Fitting an antibody Fv to a bacterial DUF86 domain

This site, on a bacterial DUF86 domain-containing protein, poses a problem of mixed chemistry. Its helices and loops set aromatic and aliphatic side chains among charged groups and exposed backbone, so a binder must cover hydrophobic surface without leaving polar groups unpaired. All structures and binding outcomes here come from computation, not experiment.

Target sequence: MELLQKLKLLEENISILENIKEHVKLEDITANKRYEWELRYGLFESIQIIIDVSCKVTSYYNLGNPKNYRECIELLGKFNYINASHIKKYISMIGLRNLLIHEYATIDSEKLYDFLNSIDDFKNFIEEIRSNI

Starting Fv: VH: QVQLQQSGPELVRPGVSVKISCKGSGHTFDFVITHWVRQSHVKSLEWIGVIAPYLDYINYNQRFKGKATMTVDKSSSTAYLELARLTSEDSAIYYCSRHLAYDDEKTAYWGQGTTLTVSS VL: DIMLTQSPLSLPVSLGDQASISCRSSQGLLDIGGYYLLEWYLQKPGQSPKLLIYKVSNRASGVPDRFSGSGSGTDFILKISRVEAEDLGVYYCFQIFDKPSTFGGGTKLEIK

Computed backbone of the complex, before any changes:
């Protein structure tokens, strides 16, 4: 139940991010701080859900004793809950999440906008988890 | 143990370039964030920029654009700072600092510093 | 650029005293997530800076609990409850809220 609720929240966030990608241009992000905030928060929350789901699946199926978020994702790949070829991409999302909340000023608007290309990776994660739980 | 080793002190004439290295050990390099900072007697600490190779991302303090170029060599776990068209105002101690991108807590590791002296 | 103004510039203390160091920002540092994006560093003589506090009040790993940070809006304080000899050096605040990230001018903690 809680796991399925988190996946639903991720789908809702993806819909918001798709709307931003379709209707908001890079120029709008640089000109309007509220668009930048929406994009930052949408990306952060989506990645946080991916992390939470990864570690919950690891715990629920007793896949190991991960020491950090990276190991949760690695265990999912090891036991085929996600596509092993996507492991590095999902791990890089942890780095983005940390950049968004610990290194706020280091990401410019252009790079932030480019992370909308991660929407397909978020969708792949949902499909992979649902297919194997 | 994470350790950062910087290249040794440099004494150079104005107008040349130098390249400072920052080699890491005790961590995997794939998911690190490297900052460069300089410290002079006059201006104290100044942030130069950040490089996050796992995101194909580099951001420079505008004041250092055209002066500083940051690169990495993943195979040797080494970050580089190149400084061009040096003047006496570039004389400072240059530090690298690293953060492991996947840590849950913020931990900053620092190199020992590289003293750059630009004199005629 | 965001200016961080520290006070005092020099803080003479006796060992065992409480010390307070102020950092004032030219603008607010609160992000959309509800965190103040301000850090504190200590640089001991001849050493590189060391992270003490991040997000105003979170102690970095290995930092003794006699160090505490507080503040909101534009005004931030680092406190040392009982100064020890190893605490001597220059303290810097650092903001990561807006580009470029900037340091305060420093506060030298020294023995009377």
């Amino acid at each position: 139940m809680e796991l399925l609720q988190k996946l639903k929240l991720l789908e809702e966030n993806i819909s918001i991010l798709e709307n931003i990608k379709e209707h908001v241009k890079l120029e709008d992000i640089t000109a309007n701080k509220r668009y930048e905030w929406e994009l930052r928060y949408g990306l952060f929350e989506s990645i946080q859900i991916i992390i939470d789901v990864s570690c919950k699946v690891t715990s629920y199926y007793n896949l190991g004793n991960p020491k950090n978020y990276r190991e949760c994702i690695e265990l999912l790949g090891k036991f085929n809950y996600i596509n092993a070829s996507h492991i590095k991409k999902y791990i890089s999302m942890i780095g983005l999440r940390n950049l968004l909340i610990h290194e706020y000023a280091t990401i410019d608007s252009e790079k932030l906008y480019d992370f909308l290309n991660s929407i397909d990776d978020f969708k792949n994660f949902i499909e992979e988890i649902r297919s194997n739980i | 143990q994470v350790q950062l080793q910087q290249s040794g002190p440099e004494l150079v004439r104005p107008g040349v370039s130098v390249k400072i290295s920052c080699k890491g050990s005790g961590h995997t390099f794939d998911f690190v964030i490297t900052h460069w900072v300089r410290q002079s007697h006059v201006k104290s600490l100044e942030w130069i920029g950040v490089i996050a190779p796992y995101l194909d991302y580099i951001n420079y303090n505008q004041r250092f654009k055209g002066k500083a170029t940051m690169t990495v060599d993943k195979s040797s776990s080494t970050a580089y700072l190149e400084l061009a068209r040096l003047t006496s105002e570039d004389s400072a101690i240059y530090y690298c600092s690293r953060h492991l991108a996947y840590d849950d807590e913020k931990t900053a590791y620092w190199g020992q510093g590289t003293t750059l002296t630009v004199s005629s | 650029d965001i200016m961080l103004t520290q006070s005092p510039l020099s803080l003479p203390v006796s060992l065992g005293d409480q010390a307070s160091i102020s950092c004032r920002s030219s603008q607010g540092l609160l992000d959309i997530g509800g965190y103040y994006l301000l850090e504190w560093y200590l640089q001991k003589p001849g050493q590189s800076p060391k992270l003490l506090i991040y997000k105003v009040s979170n102690r970095a790993s290995g930092v003794p609990d006699r160090f505490s940070g507080s503040g909101s809006g534009t005004d931030f304080i680092l406190k040392i409850s009982r100064v020890e000899a190893e605490d001597l050096g220059v303290y810097y605040c650092f903001q990561i809220f807006d580009k470029p990230s900037t340091f305060g001018g420093g506060t030298k903690l020294e023995i009377k």

Numbering is sequential along each chain. Binder residues carry VH or VL; all others belong to the target. Each candidate is made from, and compared with, the best design so far, called the incumbent.

1. For binding to the target, VH D56K/Y57H is predicted to be neutral. In CDR-H2, VH K56 gains a backbone hydrogen bond to K111, which the aspartate only grazed. VH H57 bonds to T106 and reaches L99, but lacks the tyrosine's bonds to the I107 and D108 backbone. Gains and losses may cancel, and the incumbent stays.

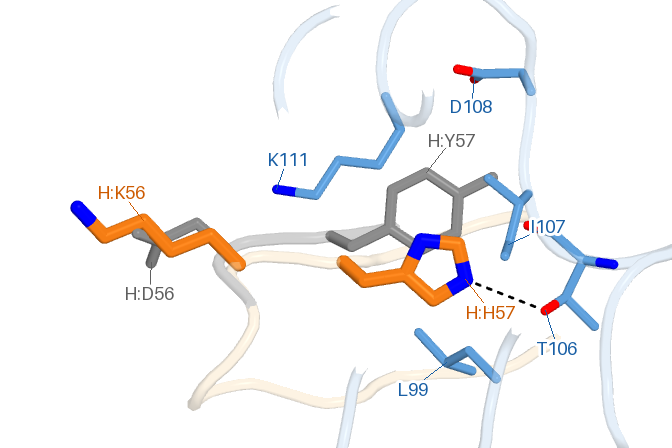
VH Y57H and D56K near target L99, T106, I107, D108 and K111, with old side chains gray, new ones orange and target residues blue. Here and below, any dashes link polar atoms that lie close in one sampled model; the description keeps to bonds found in a majority of the models.

2. If we introduce VH N59S, we see tighter predicted binding. This CDR-H2 asparagine lay against T106 and bonded to its backbone; serine instead hydrogen-bonds to D108, as VH Y57 now does too. A small hydroxyl plausibly suits that carboxylate in this pose. The candidate becomes the incumbent.

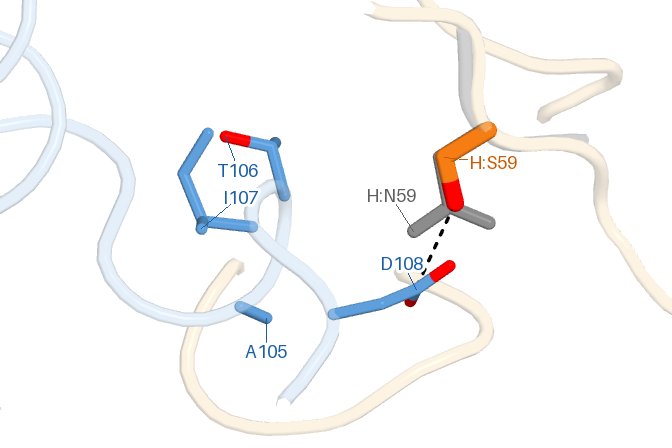
VH N59S with target A105, T106, I107 and D108.

3. Variant VH Y54W/E105D is modelled as a compromised binder and is dropped. The larger CDR-H2 ring still covers G95, but its hydrogen bond moves from the backbone of G95 to that of S92, and VH Y57 loses its bond to the D108 side chain. In CDR-H3, either acid only brushes H102. Neither change can be blamed separately.

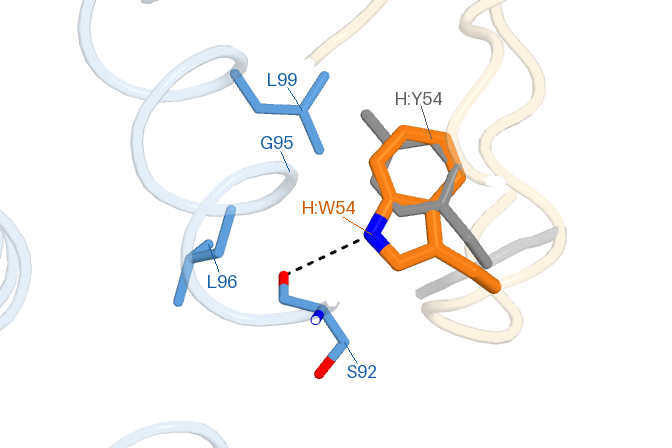
VH Y54W with target S92, G95, L96 and L99.

4. Predicted binding by VL G33F/I96L surpasses that of the incumbent. The CDR-L1 glycine had no stable contact, whereas phenylalanine settles against R40, Y41, F44, L100 and Y104, a largely hydrophobic patch suited to a ring. In CDR-L3, VL L96 keeps the E103 contact and backbone pairing with A105, adding a backbone bond to Y104. Filling the patch is the likelier cause, though it is not tested alone. Both changes carry forward, although VH S59 loses its bond to D108.

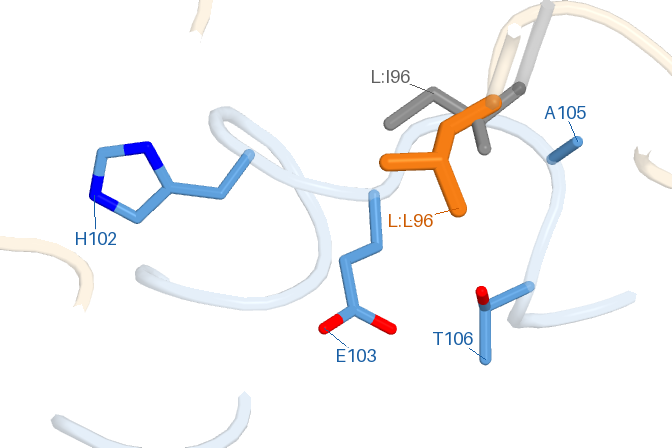
VL I96L with target H102, E103, A105 and T106.

5. Against the incumbent, VL D31L loses on predicted affinity and is set aside. Aspartate and leucine both rest against Y104 from CDR-L1, so the local contacts do not explain this. Farther away, VH F31 loses K88 and VH Y102 loses its backbone bond to Y69.

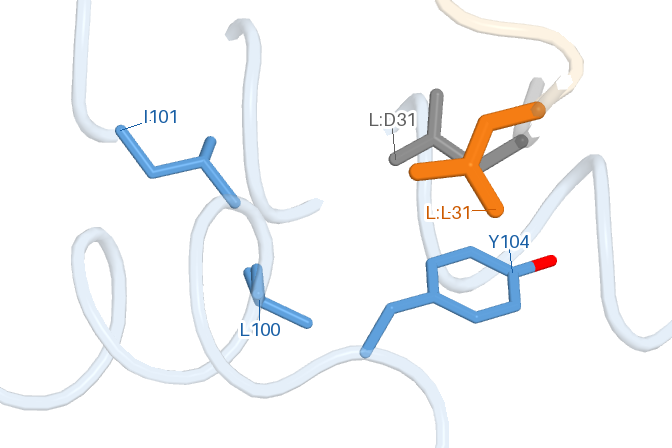
VL D31L with target L100, I101 and Y104.

6. VH F31Y/S59N is computed to be neutral for binding. In CDR-H1, phenylalanine touched R70, K88, I91 and S92; tyrosine retains only R70 and I91. The restored asparagine regains the T106 backbone bond, where serine had little contact left. The changes may offset each other, or serine may matter less in this background. The incumbent stays.

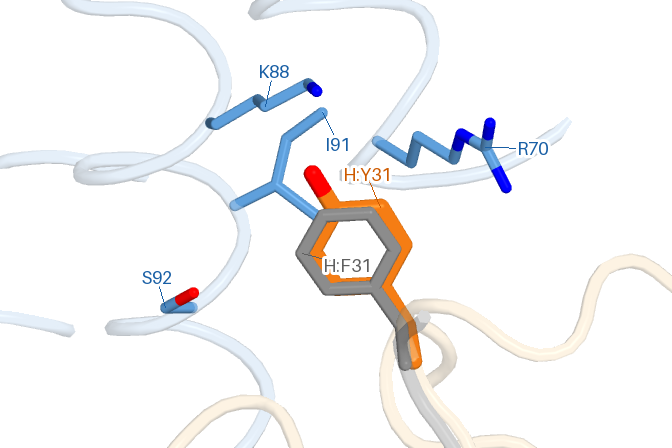
VH F31Y with target R70, K88, I91 and S92.

7. With VH H99Y, we see steady predicted binding. This CDR-H3 histidine hydrogen-bonded to E103, while tyrosine simply leans against it. The bond appears dispensable, perhaps because other binder residues also engage that glutamate. The change is not kept.

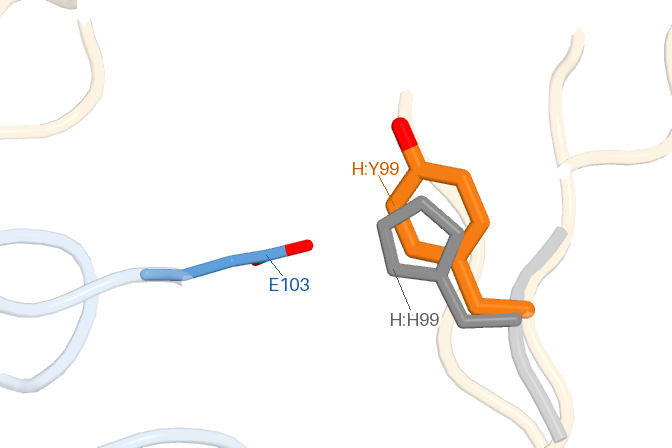
VH H99Y with target E103.

8. Variant VH F31Y / VL D31L behaves as a compromised binder in the model. The tyrosine keeps R70, I91 and S92 but loses K88. The leucine still meets Y104, while nearby VL F33 slips off L100. VL D31L already lowered the prediction alone and could account for this result. Both changes are dropped.

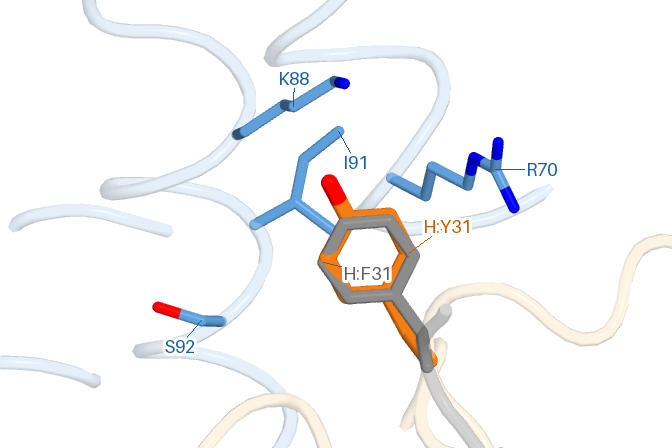
VH F31Y with target R70, K88, I91 and S92.

9. Computed binding by VH D103L / VL F97L exceeds that of the incumbent. In CDR-H3, leucine gives up the aspartate's contacts with N68 and Y69 but keeps the backbone bond to N98, and VH A101 now bonds to N98 too. In CDR-L3, leucine sits against Y104, which phenylalanine hardly reached. Better fit there, or shedding a charge near the interface, may help; the changes are not separated. Both carry forward.

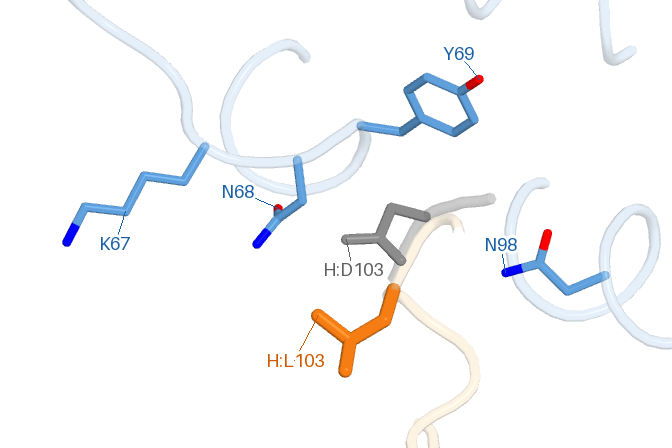
VH D103L with target K67, N68, Y69 and N98.

10. Against the incumbent, VH Y102D / VL K99S ties on predicted affinity. The CDR-H3 aspartate preserves the tyrosine's contact with R70 and adds a salt bridge. The CDR-L3 serine forfeits the lysine's T106 contact and salt bridge to D108. One ion pair may compensate for the other, and the incumbent stays.

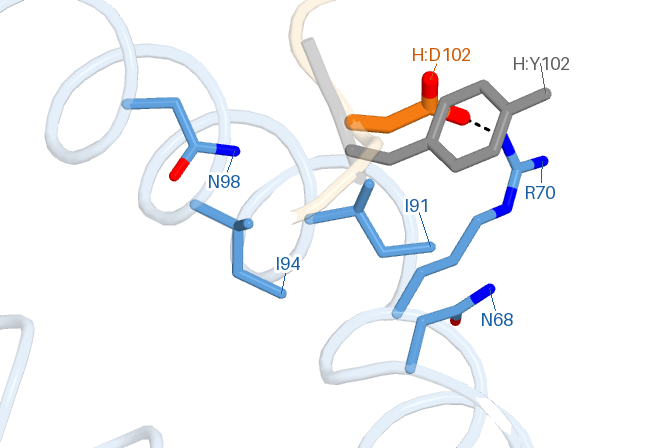
VH Y102D with target N68, R70, I91, I94 and N98.

11. For binding, VH Y102Q is predicted to be detrimental. Glutamine leaves R70 for N68, VH T28 loses its bond to R70, and VH F31 shifts from K88 and S92 toward I94 and G95. A ring or an acid can pair with arginine, and a neutral amide probably holds it less well. The change is dropped.

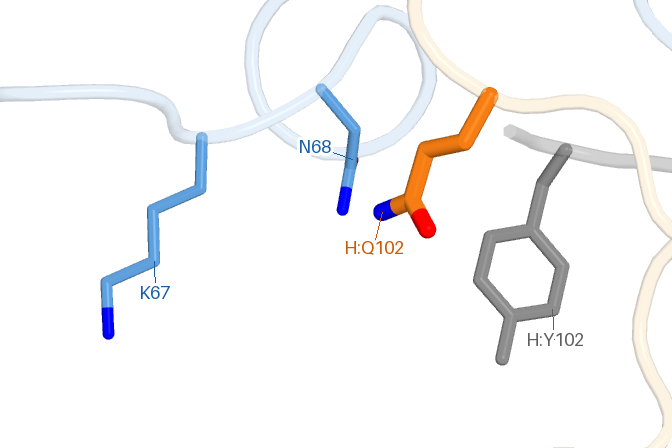
VH Y102Q near target K67 and N68, with the old binder laid onto the new pose.

12. If we introduce VH H99Y into the present incumbent, we see steady predicted binding. Histidine now only skims N98 and E103; tyrosine rests against E103 and leaves the other contacts intact. The position seems tolerant of either ring, and histidine stays.

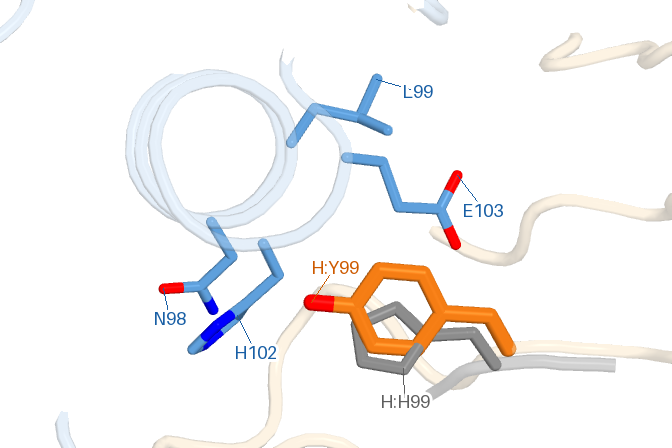
VH H99Y with target N98, L99, H102 and E103.

13. Variant VH F31Y / VL D31L, made in this newer background, is modelled as a compromised binder. The tyrosine keeps I91 and S92 but loses R70 and K88. The leucine holds Y104, yet VL F33 exchanges Y104 for I101, and VL K55 loses its bond to H102. The aspartate may help position CDR-L1, though that is an inference. The incumbent stays.

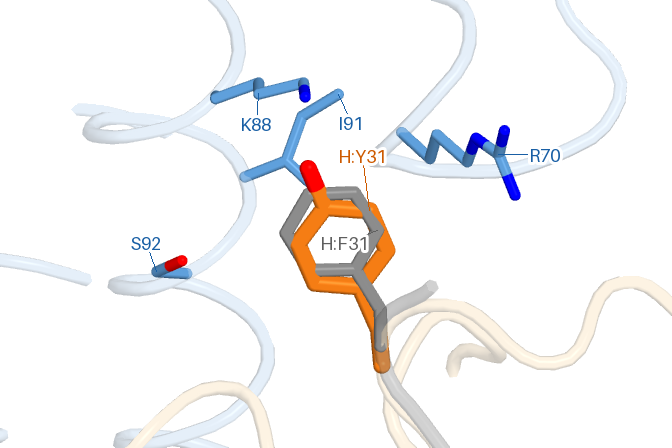
VH F31Y with target R70, K88, I91 and S92.

14. Predicted binding by VH F31Y/Y57V trails that of the incumbent. VH Y31 again misses K88. VH Y57 lay along T106, I107, D108 and K111, bonding to the T106 and D108 backbone and the D108 side chain; valine, short and without a hydroxyl, reaches only K111. That loss is the likelier cause, though it is not isolated. Neither change is kept.

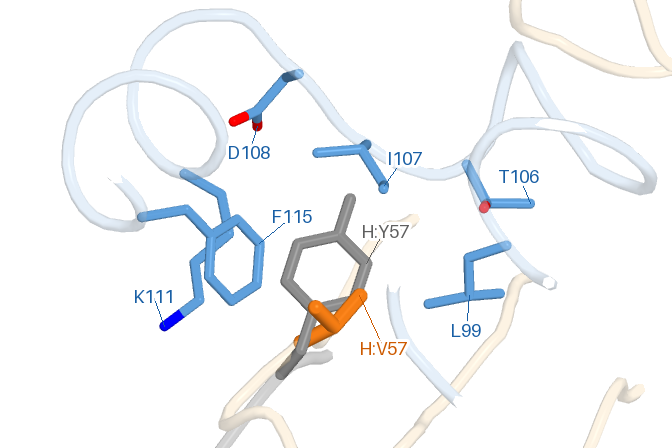
VH Y57V with target L99, T106, I107, D108, K111 and F115.

The overall best is candidate 9, carrying VH N59S/D103L and VL G33F/I96L/F97L. Its interface is confidently modelled, and its predicted binding is far better than that of the starting Fv.

Final Fv: VH: QVQLQQSGPELVRPGVSVKISCKGSGHTFDFVITHWVRQSHVKSLEWIGVIAPYLDYISYNQRFKGKATMTVDKSSSTAYLELARLTSEDSAIYYCSRHLAYLDEKTAYWGQGTTLTVSS VL: DIMLTQSPLSLPVSLGDQASISCRSSQGLLDIFGYYLLEWYLQKPGQSPKLLIYKVSNRASGVPDRFSGSGSGTDFILKISRVEAEDLGVYYCFQLLDKPSTFGGGTKLEIK

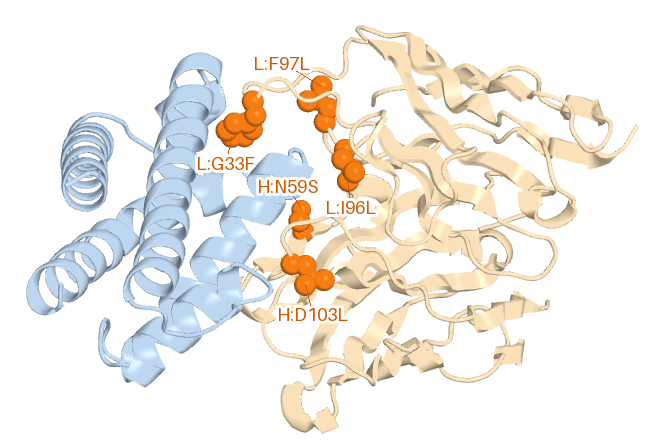
The whole final complex, with the target pale blue, the binder pale orange and side chains that differ from the start as orange spheres.

For this target, the predictions favor an aromatic ring at VL 33 against Y41, F44, L100 and Y104, with leucines at VL 96 and 97 along the E103–A105 stretch and another at VH 103, although each arrived as part of a pair. They favor polar partners around T106–D108: tyrosine at VH 57, lysine at VL 99 and, less firmly, serine at VH 59. R70 appears to want a ring or possibly an acid at VH 102, with phenylalanine nearby at VH 31. VH 99 accepts histidine or tyrosine.

The predictions argue against leucine in place of VL D31 and glutamine at VH 102. On the weaker evidence of paired changes, they also discourage valine at VH 57 and tryptophan at VH 54, and show no gain from tyrosine at VH 31.